Designing a nanobody against a Streptomyces YlxR family protein

The target is a YlxR family protein from Streptomyces: MSGRTRVQACPERTCIGCRQRSARDDLLRAVVIEGRCVPDPRGTLPGRGAYVHPVPACYELAVRRRAFPRAYRTQGPLDTGELARLIGRAEAQETHQT

The starting nanobody, numbered sequentially rather than by an antibody scheme: QVQLQESGGGLVQAGGSLRLSCAASGSLGRIYGMGWYRQAPGKEREFVATIISSGRTFYADSVKGRFTISRDNAKNTVYLQMNSLKPEDTAVYYCAVLERGAGDGGLLNWYWGQGTQVTVSS

Predicted structure:
């Protein structure tokens, strides 16, 4: 007796940082708007989404691997600062001292 | 309305160990992750370790192999075992809880403890 064939498992997505599949609810979606990588925690913004664990380790891997430009199929520079600030709060240091 | 209570900080010689604890209480929604951040004097707060709802753990490169995060789900408590401590680990360590907002609100709600001092002497 298994009328419960509807597999209501949470949809999975691949984290673009660590490349592991995870439940979508464990990941933060982000989309590109006007050259900015905008966090989309509700999952409601239009466009191609990329998914990343909302932890600095995965964000840093994604940056090192250039995963954001590839995920969005964009050629230009991408500002991911908004996402970095949301995820870690530790990314606000000023490293370009004059 | 989340309250975080940290303990376990202190003074230790280089090479030593400390274990931090953080208990979360109050009106908790779904906990997305619990973890630790640290801030040394004159520096920005930086990520140390987190454990997310699935039990998966993540570490800053500077602490991998030395620090271990674990969780007691029944108590909403997270632990950070810190081994092989170095003077560079000296900082105020903050417990942080990331709560996923209910429904389509989708907001990431951060809650922070008051911090516990860890001092590693040469």
């Amino acid at each position: 007796m298994s009328g419960r064939t509807r597999v209501q498992a949470c949809p999975e997505r691949t984290c673009i940082g660590c490349r592991q599949r995870s439940a979508r609810d464990d990941l933060l979606r982000a989309v590109v708007i006007e050259g900015r990588c905008v966090p989309d925690p509700r999952g409601t913004l239009p466009g191609r989404g990329a998914y990343v664990h909302p932890v600095p380790a995965c964000y840093e891997l994604a940056v090192r691997r250039r995963a954001f430009p590839r995920a969005y199929r964009t050629q230009g520079p991408l500002d991911t600062g908004e996402l970095a600030r949301l995820i870690g709060r530790a990314e606000a240091q000023e490293t370009h001292q004059t | 309305q989340v309250q975080l209570q940290e303990s376990g900080g202190g003074l230790v010689q280089a090479g030593g160990s400390l274990r931090l604890s953080c208990a979360a209480s109050g009106s908790l929604g779904r906990i997305y992750g619990m973890g630790w951040y640290r801030q040394a004097p004159g520096k920005e707060r930086e990520f140390v370790a987190t454990i997310i709802s699935s039990g998966r753990t993540f570490y800053a490169d500077s602490v991998k192999g030395r620090f271990t995060i674990s969780r007691d789900n029944a108590k909403n408590t997270v632990y950070l075992q810190m081994n092989s401590l170095k003077p560079e680990d000296t900082a105020v360590y903050y417990c942080a809880v990331l709560e996923r907002g209910a429904g389509d609100g989708g907001l990431l709600n951060w809650y922070w403890g008051q911090g516990t001092q860890v001092t590693v002497s040469s």

All structures and outcomes here are computed rather than measured, with each effect drawn from a comparison of predicted interfaces.

1. Should we worry about R100S? Yes, binding is predicted to worsen. Arg100, in the binder's CDR3 loop, forms a salt bridge with the target's Asp25. Serine may simply be too short to reach the target, though the variant has no reliable pose to confirm this. The starting design remains the running best.

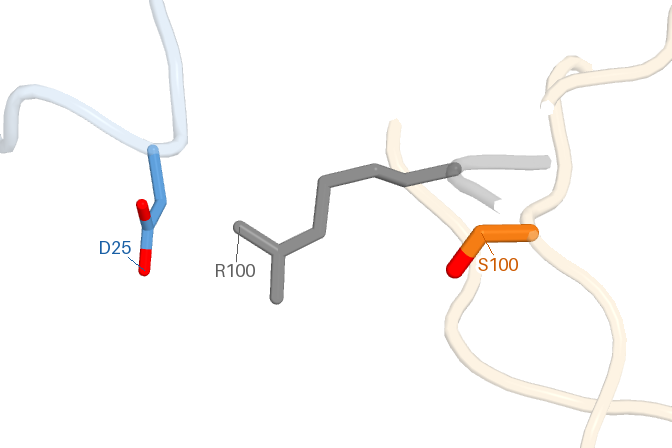
R100S near target Asp25, with the variant laid onto the earlier pose, the old side chain gray, the new one orange and target residues blue. These views use one predicted model apiece and draw its polar contacts as dashes; the description keeps to bonds found in a majority of the models.

2. Does F58Q leave binding intact, or change it? It changes predicted binding, much for the worse. Phe58, in CDR2, lies against the target's His53, Val55 and Cys58. The candidate cannot be placed with confidence, but a flexible, polar glutamine is probably a poor match for this largely nonpolar patch.

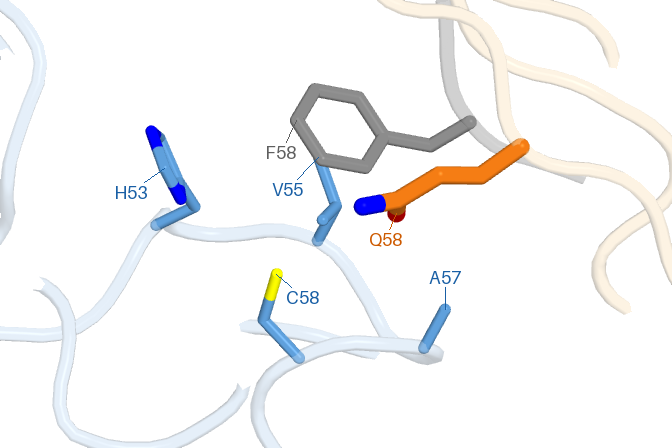
F58Q beside target His53, Val55, Ala57 and Cys58.

3. What is the verdict on F58L? Detrimental, by prediction. Leucine keeps the position hydrophobic, yet gives no dependable pose. That suggests the target's His53, Val55 and Cys58 suit the flat phenylalanine ring in particular.

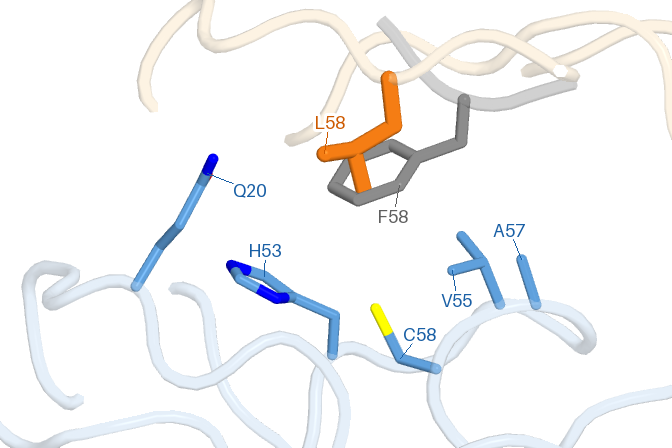
F58L with target Gln20, His53, Val55, Ala57 and Cys58.

4. Do T50K and R56V make the binder stick better? No, predicted binding falls. In CDR2, Thr50 rests on the target's Val55, while Arg56 hydrogen-bonds to its Gln20, Ser22 and His53. Lysine brings charge to a nonpolar contact, and valine's side chain cannot form hydrogen bonds. Either could be responsible, and the pose is uncertain.

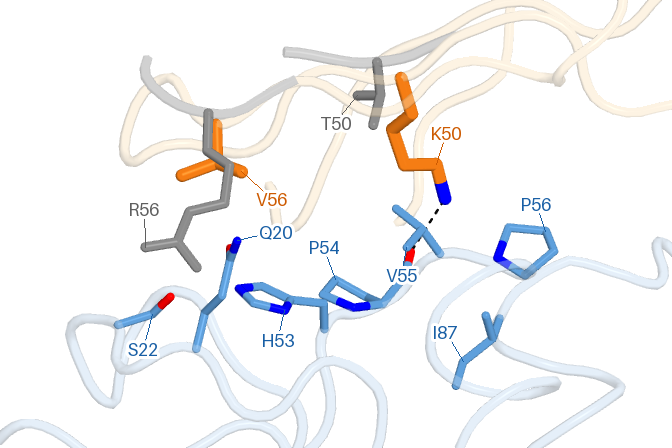
T50K and R56V with target Gln20, Ser22, His53, Val55 and their neighbors.

5. Should we worry about G33S and S53P? No, they are expected to enhance binding. In CDR1, Gly33 has no steady contact, and serine there just grazes the target's Pro54. In CDR2, proline gives up Ser53's hydrogen bond to target Asp26 for a light touch. Elsewhere, the binder's Arg30 gains packing on target Asp25, and its Trp110 and Trp112 on Ala90, while its Arg56 loses the bond to Gln20. Both edits restrict backbone freedom, which may settle the loops, but neither can be credited alone. The pair carries forward as the running best.

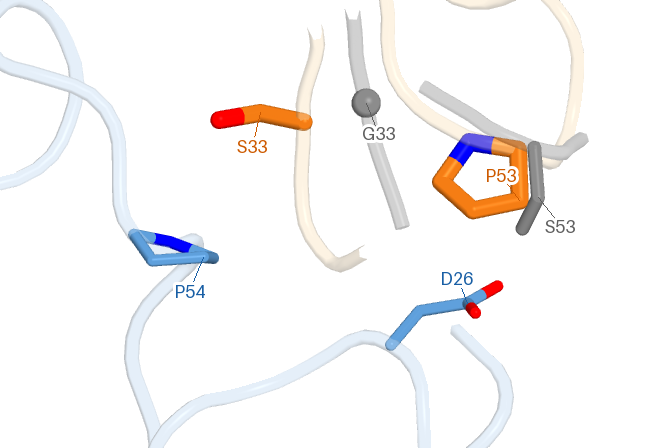
S53P and G33S near target Asp26 and Pro54.

6. Do R30F and F58L leave binding intact, or change it? They change it, with a large predicted loss and no trustworthy pose. Arg30, in CDR1, hydrogen-bonds to the backbone of target Asp25 and forms a salt bridge with Asp26, and a phenylalanine side chain can do neither. F58L has already fared poorly alone, so both edits may contribute.

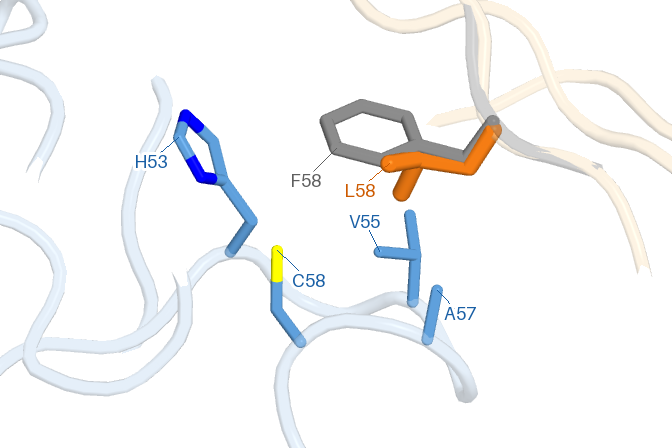
F58L near target His53, Val55, Ala57 and Cys58, with the variant laid onto the earlier pose.

7. What is the verdict on S54Y with F58V? Strongly detrimental, by prediction. Tyrosine adds bulk in CDR2 where Ser54 only brushes the target's Asp26, and valine removes the ring covering its His53, Val55, Ala57 and Cys58. The pose is unresolved, and the two effects cannot be separated.

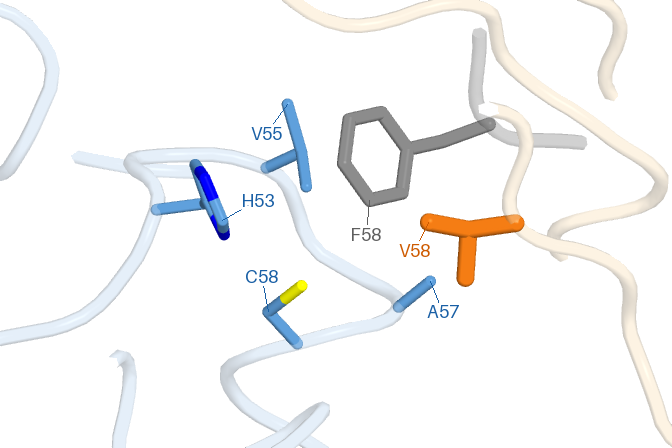
F58V beside target His53, Val55, Ala57 and Cys58.

8. Do G105Y and L108Q make the binder stick better? No, modelled binding weakens and the pose shifts. In CDR3, Gly105's backbone hydrogen bond to target Arg42 gives way to a tyrosine that skims Pro41. Leu108 nestles against the target's Leu28, Pro41 and Leu86, whereas glutamine finds no steady partner. The binder's Arg30 also loses its salt bridge to target Asp26. Lost hydrophobic packing is a plausible cause, though neither edit is tested alone.

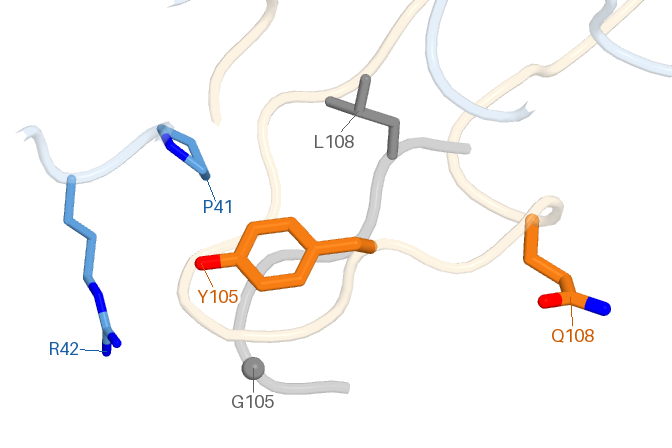
L108Q and G105Y near target Pro41 and Arg42, with the old binder laid onto the new pose.

9. Should we worry about R30K and R100Q? No, predicted binding stays about the same. Lys30 keeps arginine's backbone bond and packing at target Asp25, and moves the salt bridge from Asp26 to Asp25. Arg100, which in the running best hydrogen-bonds to the backbone of target Pro41, becomes a glutamine that leans on that proline. Position 100 may therefore need reach more than charge. The edits are not kept.

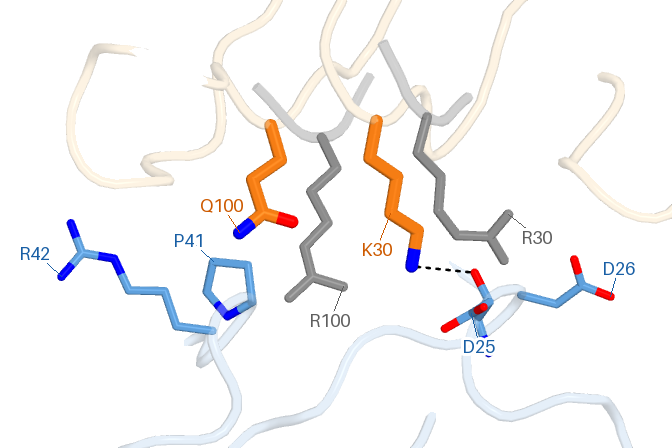
R30K and R100Q with target Asp25, Asp26, Pro41 and Arg42.

10. Does I52L leave binding intact, or change it? It changes predicted binding, greatly for the better. Ile52, in CDR2, packs only against the target's His53, while leucine reaches Asp26, His53 and Pro54. The two are the same size, so branching farther from the backbone probably gives a better fit. The binder's Tyr32 also trades packing on target Asp26 for packing on Leu28 and a bond to Pro41's backbone, and its Arg30 switches its salt bridge to Asp25. This candidate becomes the running best.

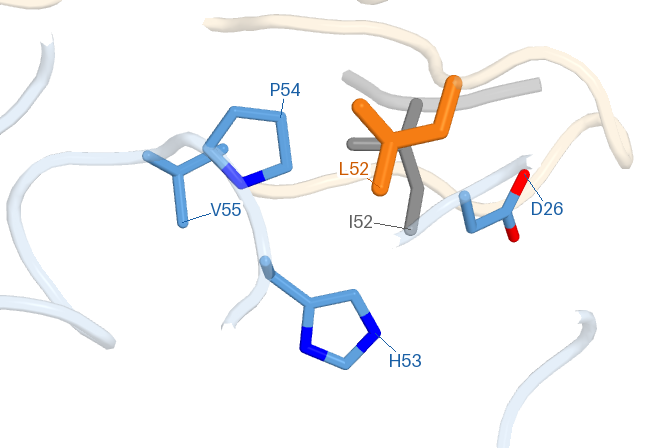
I52L among target Asp26, His53, Pro54 and Val55.

11. What is the verdict on F58Y with G103E? Detrimental, by prediction. Tyr58 adds a hydrogen bond to the target's His53 and still packs on His53 and Val55, but no longer on Cys58. In CDR3, Gly103 lightly touches target Arg42, and glutamate makes no lasting contact despite its complementary charge.

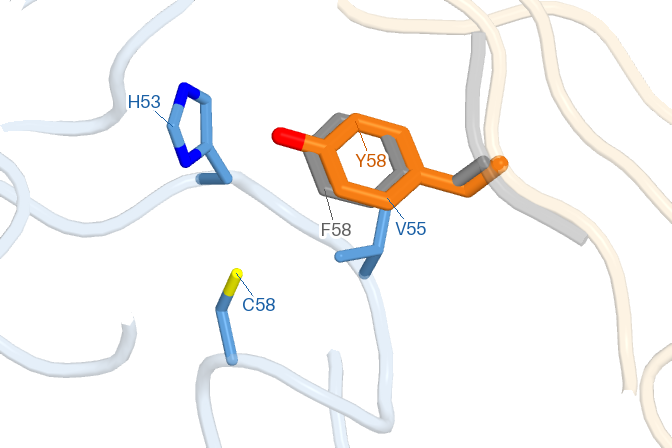
F58Y beside target His53, Val55 and Cys58.

12. Does F58Y alone make the binder stick better? No, predicted binding is much worse. Tyrosine keeps all three of phenylalanine's packing partners and bonds to target His53, but the binder's Arg56 loses its bond to target Ser22, and its Pro53 comes off Asp25. Accommodating the hydroxyl may nudge CDR2 out of place. The contacts do not explain why the loss is smaller alongside G103E.

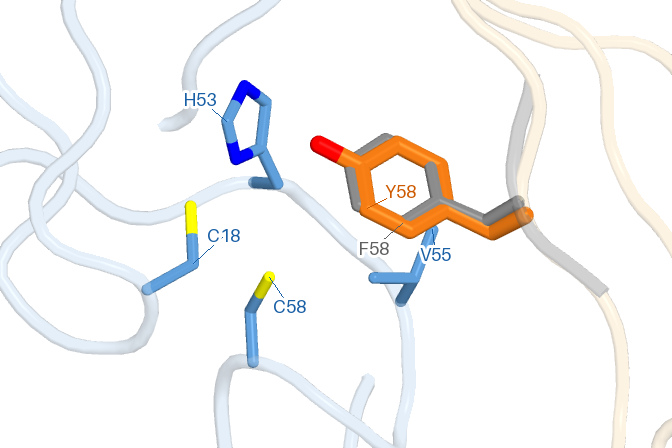
F58Y with target Cys18, His53, Val55 and Cys58.

13. Should we worry about Y32E? Yes, binding is predicted to drop sharply. Tyr32, in CDR1, lies against the target's Leu28 and Pro41 and hydrogen-bonds to Pro41's backbone. Glutamate only grazes the target's Asp25, and the binder's Asp104 loses its backbone bond to target Arg42. Losing the ring and bringing a negative charge near an acidic residue probably both hurt.

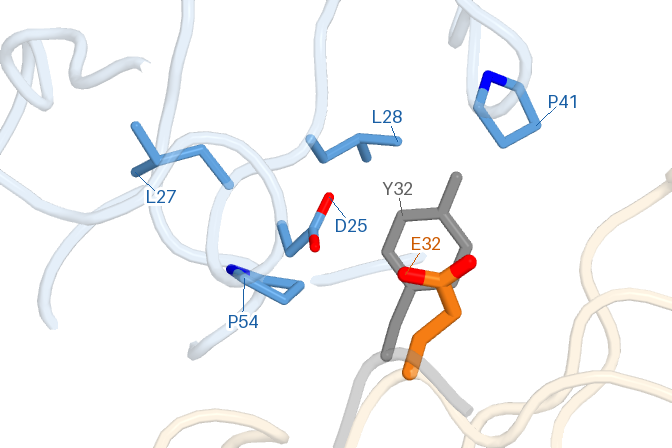
Y32E with target Asp25, Leu27, Leu28, Pro41 and Pro54.

14. Do F58Y and G105P leave binding intact, or change it? They change it, and the modelled loss is large. Proline at 105 skirts the target's Arg42 much as glycine does. Tyr58 again bonds to target His53, and the binder's Pro53 again leaves Asp25. F58Y alone produces a large loss, so this says little about the proline.

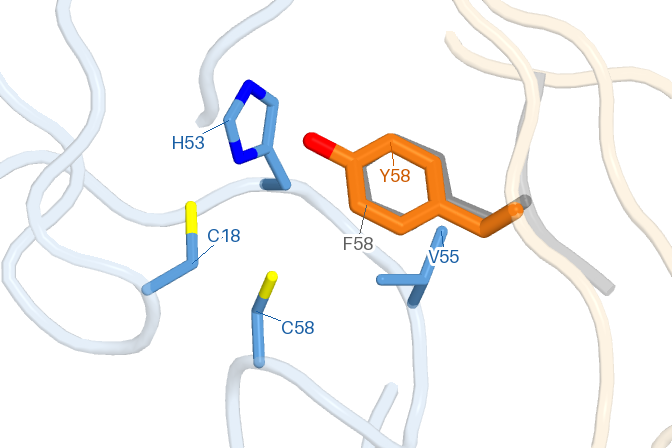
F58Y near target Cys18, His53, Val55 and Cys58.

15. What is the verdict on S54F? Strongly detrimental, by prediction. In the running best, Ser54 hydrogen-bonds to target Asp26 through both backbone and side chain. Phenylalanine replaces those bonds with packing on the target's Ala23 and Asp26, and the binder's Tyr32 loses its hold on Pro41. The aspartate seems to prefer a small polar partner, which also fits the candidate carrying S54Y.

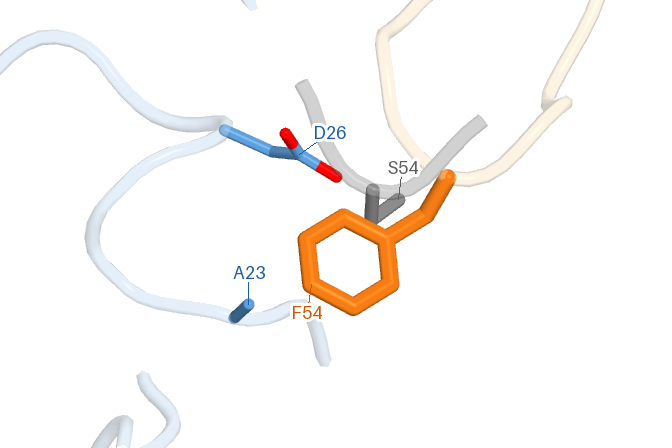
S54F beside target Ala23 and Asp26.

16. Does W110L make the binder stick better? No, predicted binding declines. Trp110, in CDR3, hydrogen-bonds to the backbone of target Leu86. Leucine packs against that residue but has no side-chain donor, which may account for the loss. The binder's Asp104 also loses its bond to target Arg42, although framework Tyr37 gains a contact with target Pro56.

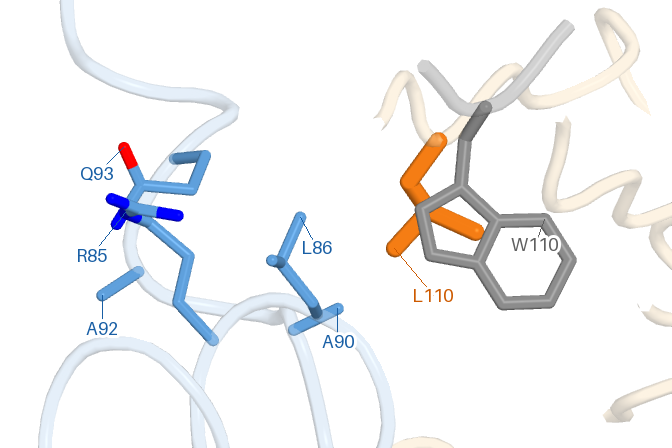
W110L with target Arg85, Leu86, Ala90, Ala92 and Gln93.

The best design overall is candidate 10, which carries G33S, I52L and S53P. Its modelled interface is confident, and it is predicted to bind far better than the start.

Its sequence: QVQLQESGGGLVQAGGSLRLSCAASGSLGRIYSMGWYRQAPGKEREFVATILPSGRTFYADSVKGRFTISRDNAKNTVYLQMNSLKPEDTAVYYCAVLERGAGDGGLLNWYWGQGTQVTVSS

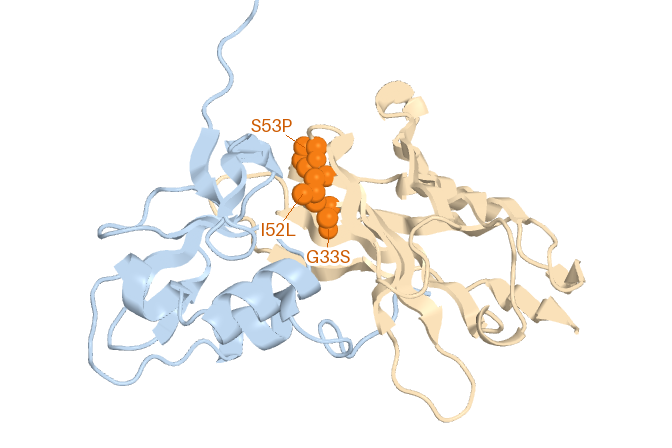
The final complex, with the target pale blue, the binder pale orange and side chains that differ from the start as orange spheres.

What does this target want from a binder? The predictions favor closely fitted nonpolar side chains around its His53 to Cys58 stretch: leucine at binder position 52 and phenylalanine at 58, with framework Phe47 on target Pro56. At the target's acidic Asp25 and Asp26, they favor a positive residue at binder position 30 and a small hydrogen-bonding serine at 54. Ser33 and Pro53 are supported as a pair, and Arg56 supplies a bond to target Ser22.

Around the target's Leu28, Pro41 and Leu86, the favored design uses Tyr32's ring, hydrophobic Leu108 and Trp110's hydrogen-bond donor, with a long side chain at 100. The predictions argue against glutamate at binder position 32, a bulky ring at 54, serine at 100, leucine at 110 and every replacement tried for Phe58, even tyrosine with its extra hydrogen bond.